Target, an acyltransferase domain-containing protein from Streptomyces (possibly a single domain of it): MALAGRGGMVSVGLDAEGAAGLAGRWPGRVSVAAVNGPVSTVVSGDADALDELMAFAQESGVRVRRIEVDYA

Starting antibody Fv, numbered sequentially along each chain: VH: EVQLVESGGGLVQPGGSLRLSCAASGFTLGDYAMSWVRQAPGKGLEWVANINRDGSRTYYLDSLKGRFTISRDNAKNSLYLQMNSLRAEDTAVYYCARLLVFKKTDDPPWGQGTLVTVSS VL: DIQMTQSPSSLSASVGDRVTITCRASQGIGTALAWYQQKPGKAPKLLLYAASLLWSGVPSRFSGSGSGTDFTLTISSLQPEDFATYYCQQDDIKSDTFGQGTKVEIK

Predicted starting complex, target first:
């Protein structure tokens, strides 16, 4: 699907290793973007994959928050 | 100490029903999705059912859907499995467990299991 | 449901041997895969999660690899306490399906 250029970021309540493990459920679509602290890591990816990640994490007890990114 | 203790197993006739309970201590059950897993004598592990944190969504092994119901009471820190229309092939040790793993912690807890025997 | 197929179903090995167990998922699961060890009469113990991440307290002779449909558990030098049955498991809230198990026996 040609949705290139549409992406986003999600903050997860995991360390870098845990966030990488979570992101690995969406190979090639979600990756670690930034490590903000020992229990705060940002993942980035296409919007659909991040929606799936958000739903999965919320059901499973992982704190997640979408980071809004505006483009002109 | 994190602990899960199953109860309610026993001998039941084919076509009968049984309700299993799982009591959690040392952690808040409502923070986690929870699972039932069974193991027939001499056989491998078989996933039975999952339930999300607040109990609003449940998931079952396809062959068990309609006969088994997973539920939880977070105020009582307890998980349940209602088993109806039991058959001989349902004979197994039933474990409650916390299966989803996202980070290094103590081992995800499994109970010691409760034996269900379905026999005339 | 996703099918998880382990190979071999059993193997015989000596202390010090390198042991390799494979697991195949019937459809892609990314790295959402765990490995468990079980000894008779005991509940299973977690070894690896996210296909390759070593669980706390698990010896470094255990390692895992794979993504998608094909996964491997390796024990680099088998120890006496490693004789057990090993299970792979898809780690997903919608389906936590286990492989049929691999029994590792002393011989």
């Amino acid at each position: 699907m040609a949705l290139a250029g549409r992406g986003g970021m999600v903050s997860v309540g995991l360390d870098a290793e845990g966030a990488a493990g979570l992101a690995g459920r969406w190979p090639g679509r979600v990756s670690v973007a930034a490590v903000n602290g020992p229990v705060s890591t940002v993942v980035s990816g296409d919007a659909d994959a991040l929606d799936e990640l958000m739903a999965f994490a919320q059901e499973s007890g992982v704190r997640v928050r979408r980071i809004e990114v505006d483009y002109a | 100490e994190v602990q899960l203790v199953e109860s309610g197993g026993g001998l039941v006739q084919p076509g009968g029903s049984l309700r299993l309970s799982c009591a959690a201590s040392g952690f808040t059950l409502g923070d986690y999705a929870m699972s039932w897993v069974r193991q027939a004598p001499g056989k491998g592990l078989e996933w039975v059912a999952n339930i999300n944190r607040d109990g609003s969504r449940t998931y079952y092994l396809d062959s068990l859907k309609g006969r088994f119901t997973i539920s939880r009471d977070n105020a009582k820190n307890s998980l349940y499995l209602q088993m109806n229309s039991l058959r001989a092939e349902d004979t197994a040790v039933y474990y409650c467990a916390r299966l989803l793993v996202f980070k290094k912690t103590d081992d995800p807890p499994w109970g010691q299991g409760t034996l269900v025997t379905v026999s005339s | 449901d996703i099918q998880m197929t382990q190979s071999p179903s059993s193997l015989s090995a000596s202390v010090g041997d390198r042991v390799t167990i494979t697991c195949r998922a019937s459809q892609g699961i990314g790295t959402a895969l765990a490995w468990y060890q079980q000894k008779p009469g005991k509940a299973p113990k977690l070894l690896l999660y996210a296909a390759s991440l070593l669980w706390s307290g698990v010896p470094s002779r255990f390692s895992g690899s794979g993504s998608g449909t094909d996964f491997t558990l390796t024990i680099s030098s088998l120890q006496p306490e490693d004789f057990a049955t090993y299970y792979c498991q898809q780690d997903d809230i919608k389906s936590d399906t286990f492989g049929q198990g691999t029994k590792v026996e002393i011989k």

The site covered two helical stretches of the target, E17 to R25 and A55 to S60, and nearby loop residues including L14, P27, G61 and V62. Broadly, the light chain faced the first stretch and the heavy chain the second. All structures and binding outcomes here were computed, and none was measured.

The first variant was light-chain T31→Y. This CDR-L1 threonine hydrogen-bonded to the backbone of target G24. Predicted binding after the mutation was much weaker. The tyrosine lay against target G24 and P27 without those bonds, and heavy-chain R57 lost its salt bridge to target E59. The ring probably prevented a close approach to the helix backbone.

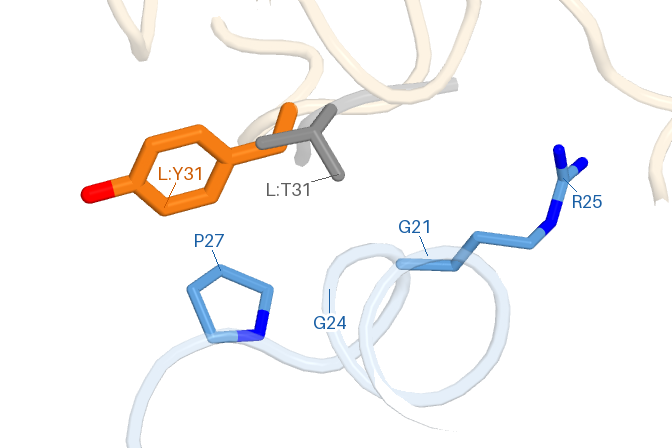
Light-chain T31→Y near target G21, G24, R25 and P27, with the old side chain gray, the new one orange and target residues blue. The close-ups each come from a single predicted structure, whose polar contacts are dashed; the description keeps to bonds found in a majority of the models.

Heavy-chain D31→T/N52→D/R53→H came with light-chain D91→P. D31 had grazed target S60 and G61, N52 and R53 had contacted target E59, and D91 had formed a salt bridge and backbone hydrogen bond with target R25. Versus the starting design, the variant was predicted to bind far worse. It had no reliable pose. Removing the partner of R25 and placing an acid beside E59 were both plausible causes.

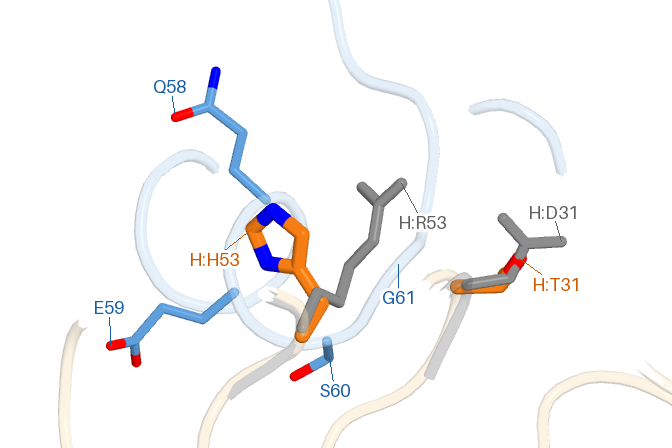
Heavy-chain R53→H/D31→T, laid onto the earlier pose, near target Q58 to G61.

Heavy-chain A33→L enlarged a CDR-H1 residue that only brushed target E59 and S60. Versus the starting design, this was probably the stronger binder, and it became the current lead. The leucine only skimmed E59, while heavy-chain Y59 lost its hydrogen bond to that glutamate and heavy-chain L100 drew back from S60. These contacts did not explain the gain.

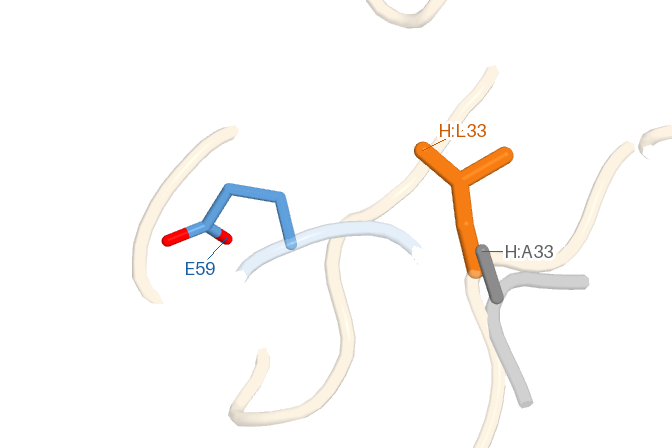
Heavy-chain A33→L beside target E59.

Heavy-chain R53→K/L100→F was combined with light-chain G30→Y/T31→S. In the lead, R53 hydrogen-bonded to the target Q58 backbone and touched E59 and G61, and T31 bonded to target G24. L100 and G30 made only glancing contacts. The mutations left the antibody a much weaker predicted binder, with no dependable pose. The added rings may have crowded the interface, though no mutation was isolated.

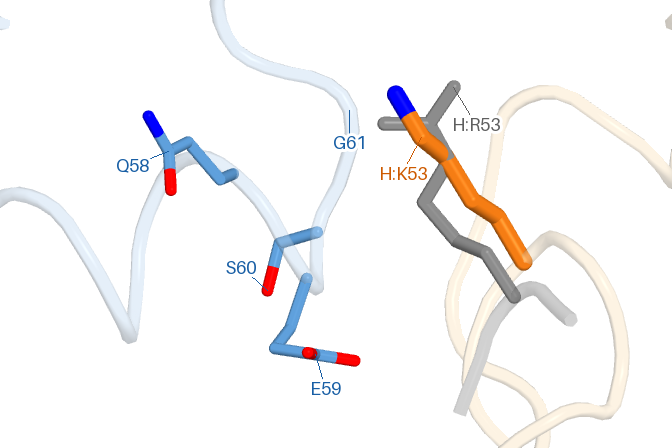
Heavy-chain R53→K near target Q58 to G61.

Next came heavy-chain N52→I/R53→K with light-chain G30→S/T31→S. N52 had hydrogen-bonded to target E59, R53 and T31 had bonded to target backbone, and G30 had grazed target G24 and P27. This antibody was predicted to underperform the current lead by a wide margin. I52 touched E59 without bonding, K53 barely reached the target, and S30 met target R25 and P27. S31 kept its side-chain bond to G24 but lost the backbone pairing. The loss of hydrogen bonds on both helices may have contributed.

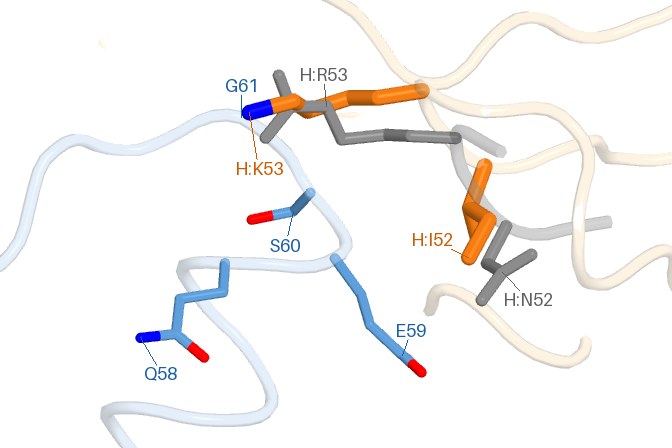
Heavy-chain R53→K/N52→I near target Q58 to G61.

Heavy-chain Y32→D/N52→L changed a tyrosine with no steady target contact and the asparagine bonded to target E59. Modelled binding afterwards was stronger, and the variant became the current lead. D32 stayed clear of the target, and L52 rested against E59. Light-chain T31 gained a bond to the target G21 backbone, while heavy-chain R53 left E59 and heavy-chain K104 lost its salt bridge to target E17. Leucine may have suited the aliphatic stem of E59, but the two mutations were not separated.

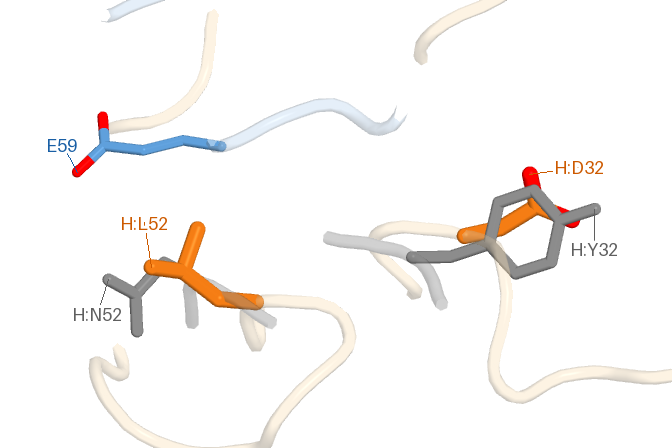
Heavy-chain N52→L/Y32→D with target E59.

Heavy-chain L33→R/L100→I/F102→Y was paired with light-chain A50→G. L33 now had no steady contact, L100 touched target F56, and A50 touched target G21. F102, in CDR-H3, sat among target L14, L22, F56, S60 and V62. Versus the current lead, the variant was expected to bind far worse. Y102 swung toward target G21 and R25, leaving L14, S60 and V62. I100 moved to S60, R33 grazed F56 and E59, and G50 lost contact. The hydroxyl may have been a poor fit for that largely nonpolar patch.

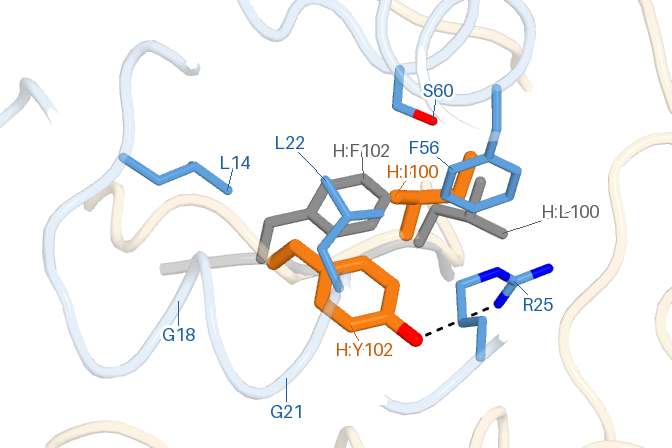
Heavy-chain F102→Y/L100→I among target L14, L22, R25, F56 and S60.

Heavy-chain L52→V/F102→I shrank the residues lying against target E59 and the nonpolar patch. Versus the current lead, this was probably an equally good binder, and it was not carried forward. V52 still touched E59, and I102 traded target L14 for A57. Heavy-chain L33 and R53 gained backbone hydrogen bonds with E59. The patch apparently did not require an aromatic ring.

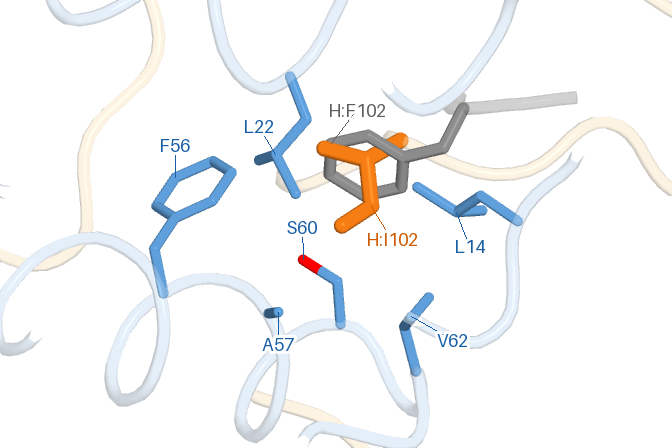
Heavy-chain F102→I among target L14, L22, F56, A57, S60 and V62.

Light-chain T31→D/Y49→G/D91→Y/D92→S altered the residues bonded to target G21 and G24 (T31) and R25 (D91). Framework Y49 had brushed target E17, and D92 had brushed target F56. The mutations left a far weaker predicted binder that could not be placed with confidence. Replacing both of the light chain's polar anchors was a likely cause.

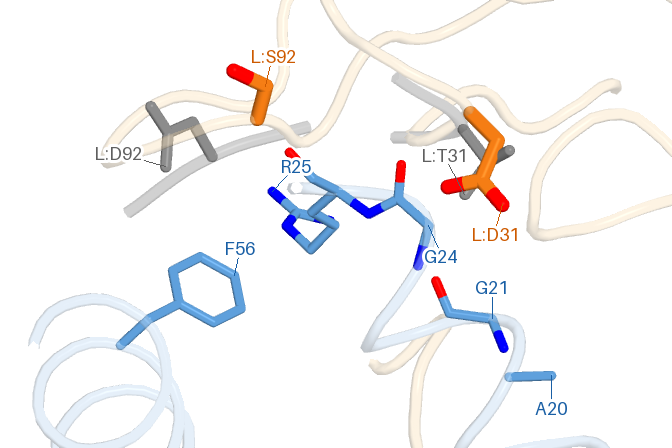
Light-chain T31→D/D92→S, laid onto the earlier pose, near target G21, G24, R25 and F56.

Heavy-chain F102→W/K104→I came with light-chain D92→Y/I93→D. F102 had filled the nonpolar patch, and I93 had lain against target F56 and E59. K104 and D92 had only grazed target E17 and F56, respectively. The antibody was predicted to fall far short of the current lead, and its pose was uncertain. Tryptophan may have been too large, and aspartate at 93 could have repelled E59.

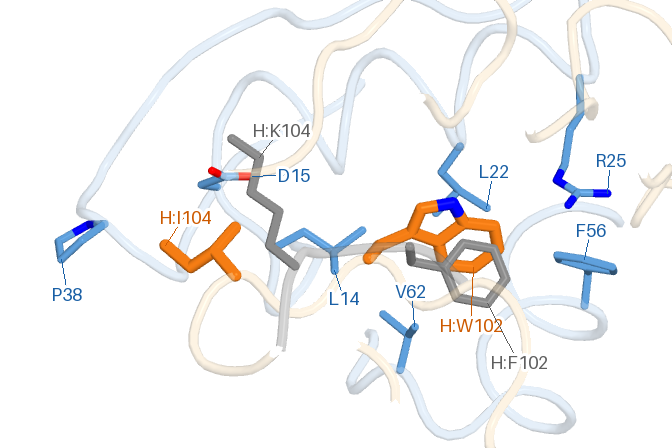
Heavy-chain F102→W/K104→I near target L14, L22, R25, F56 and V62.

Heavy-chain L100→E/F102→L/K103→N was joined by light-chain I93→E. L100, F102 and I93 had all touched target F56, and K103 had touched target L14. Computed binding after these mutations was much weaker, and no convincing pose emerged. Two glutamates around a phenylalanine, close to the acidic target E59, were the likeliest burden.

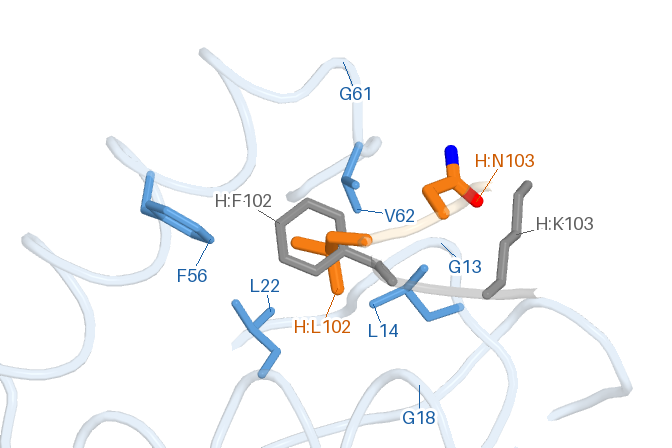
Heavy-chain F102→L/K103→N near target L14, L22, F56 and V62.

Heavy-chain R53→T was tried with light-chain T31→H/D92→E/I93→M. R53 and T31 had bonded to target backbone on opposite sides of the site, while D92 and I93 had bordered target F56. Versus the current lead, the variant was predicted to bind far worse. Without a trustworthy pose, disruption of the backbone bonds was only a possible explanation.

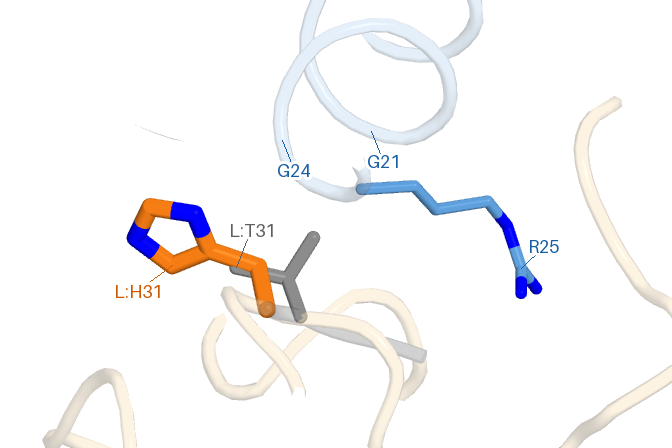
Light-chain T31→H near target G21, G24 and R25.

Heavy-chain L33→R with light-chain A50→I replaced a leucine lacking steady contact and the alanine against target G21. Versus the current lead, this was probably the weaker binder. The pose shifted: R33 reached target E59, I50 made no steady contact, and heavy-chain F102 lost target S60 and V62. Either larger side chain could have pushed the antibody out of position.

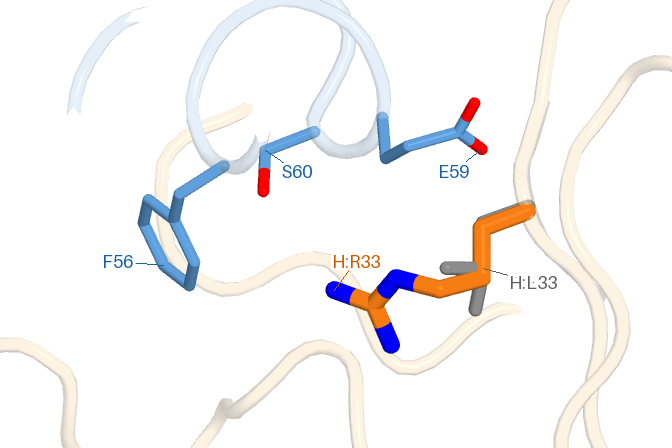
Heavy-chain L33→R near target F56, E59 and S60, with the old binder laid onto the new pose.

Heavy-chain L52→N/R53→Q came with light-chain T31→Q/D96→L. L52 had touched target E59, R53 had bonded to target Q58, and T31 to target G21 and G24. D96 had no steady contact. The mutations left the antibody a much weaker binder in the prediction. Its pose was too uncertain to show why.

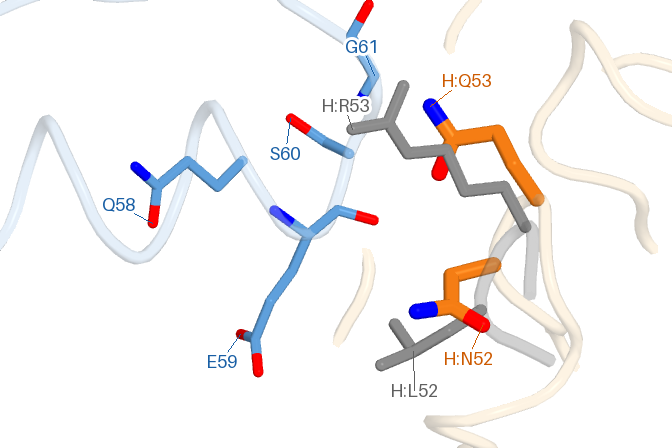
Heavy-chain R53→Q/L52→N, laid onto the earlier pose, near target Q58 to G61.

Heavy-chain L52→N with light-chain T31→Q repeated two of those mutations, at the contacts with target E59 and with G21 and G24. This antibody was predicted to underperform the current lead. N52 only grazed E59, and Q31 kept the backbone pairing with G24 but lost the bond to G21. Glutamine was perhaps too long to replace the threonine hydroxyl. The milder loss suggested that heavy-chain R53→Q, light-chain D96→L or both had added to the preceding variant's drop.

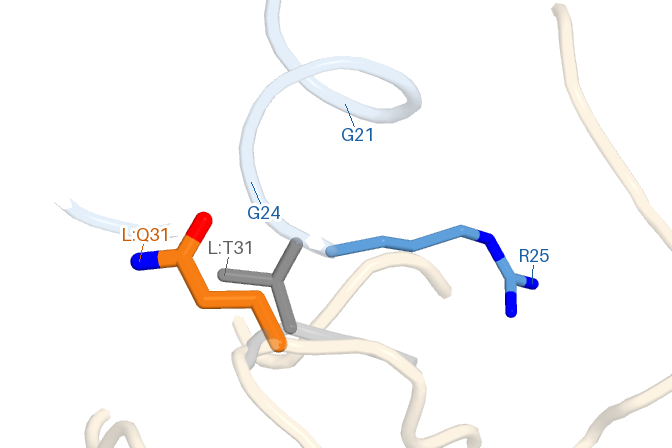
Light-chain T31→Q near target G21, G24 and R25.

In heavy-chain D31→T/D32→Y/R53→K/F102→L, D31 had brushed target G61 and D32 had no steady contact. R53 had bonded to target Q58 and touched G61, and F102 had occupied the nonpolar patch. Predicted binding afterwards was stronger, and this became the current lead. T31 skimmed the target, and the restored Y32 covered target S60 and G61. K53 bonded to the Q58 backbone and, through its own backbone, to E59. L102 traded target L14 for A57, as isoleucine had. Heavy-chain L33 paired with the E59 backbone and K103 reached V62, while light-chain I93 left E59. A closer fit at the helix end may have helped, but no single mutation could be credited. R53→K, F102→L and D31→T had all appeared in much poorer variants, so context evidently mattered.

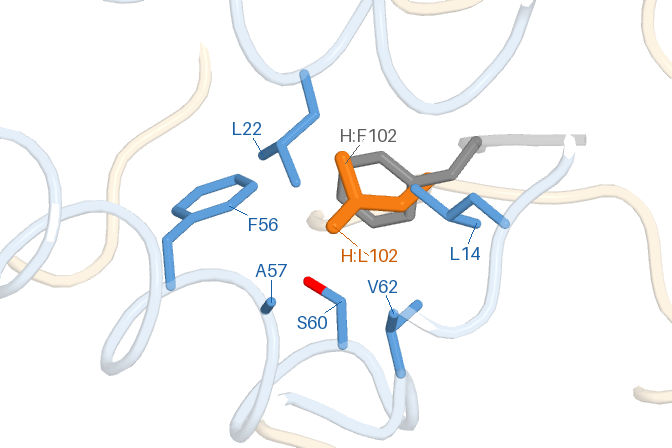
Heavy-chain F102→L among target L14, L22, F56, A57, S60 and V62.

That variant was the best overall, with a confidently modelled interface and predicted binding far stronger than the start. It carried heavy-chain D31→T/A33→L/N52→L/R53→K/F102→L and an unchanged light chain.

Final design: VH: EVQLVESGGGLVQPGGSLRLSCAASGFTLGTYLMSWVRQAPGKGLEWVANILKDGSRTYYLDSLKGRFTISRDNAKNSLYLQMNSLRAEDTAVYYCARLLVLKKTDDPPWGQGTLVTVSS VL: DIQMTQSPSSLSASVGDRVTITCRASQGIGTALAWYQQKPGKAPKLLLYAASLLWSGVPSRFSGSGSGTDFTLTISSLQPEDFATYYCQQDDIKSDTFGQGTKVEIK

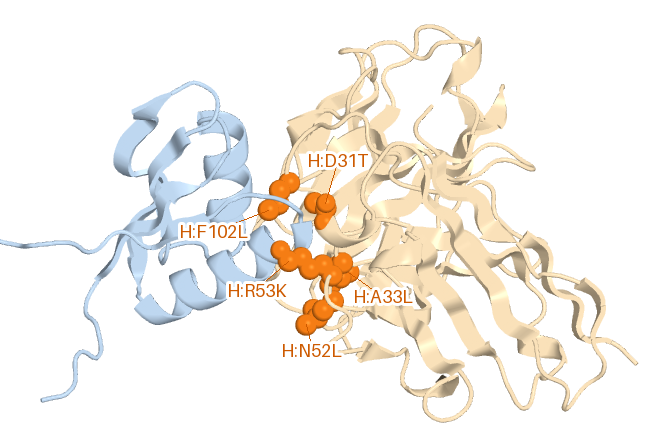
The final complex, with the target pale blue, the binder pale orange and the side chains that differ from the start as orange spheres.

On the target's first helix, the predictions favored small residues close to the backbone exposed at G21 and G24: light-chain T31 for hydrogen bonding and light-chain A50 for contact. They also favored keeping light-chain D91 paired with target R25. Every variant that replaced one of these fared worse, although only T31→Y was tested alone.

Around target L22, F56 and V62, they favored a medium-sized nonpolar residue (leucine, isoleucine or phenylalanine) at heavy-chain 102, flanked by heavy-chain L100 and light-chain I93, with heavy-chain K103 against target L14. At target Q58 to G61, they favored leucine at heavy-chain 33, leucine or valine at 52, and lysine or arginine at 53 to reach the backbone, with Y32 covering the helix end in the best design. The starting salt bridges to target E17 and E59 proved dispensable in the models.

The changes to avoid, judged mostly from combined mutations, were bulk at light-chain 31 or 50, arginine at heavy-chain 33, tyrosine or tryptophan at heavy-chain 102, and new acidic side chains facing target F56 and E59.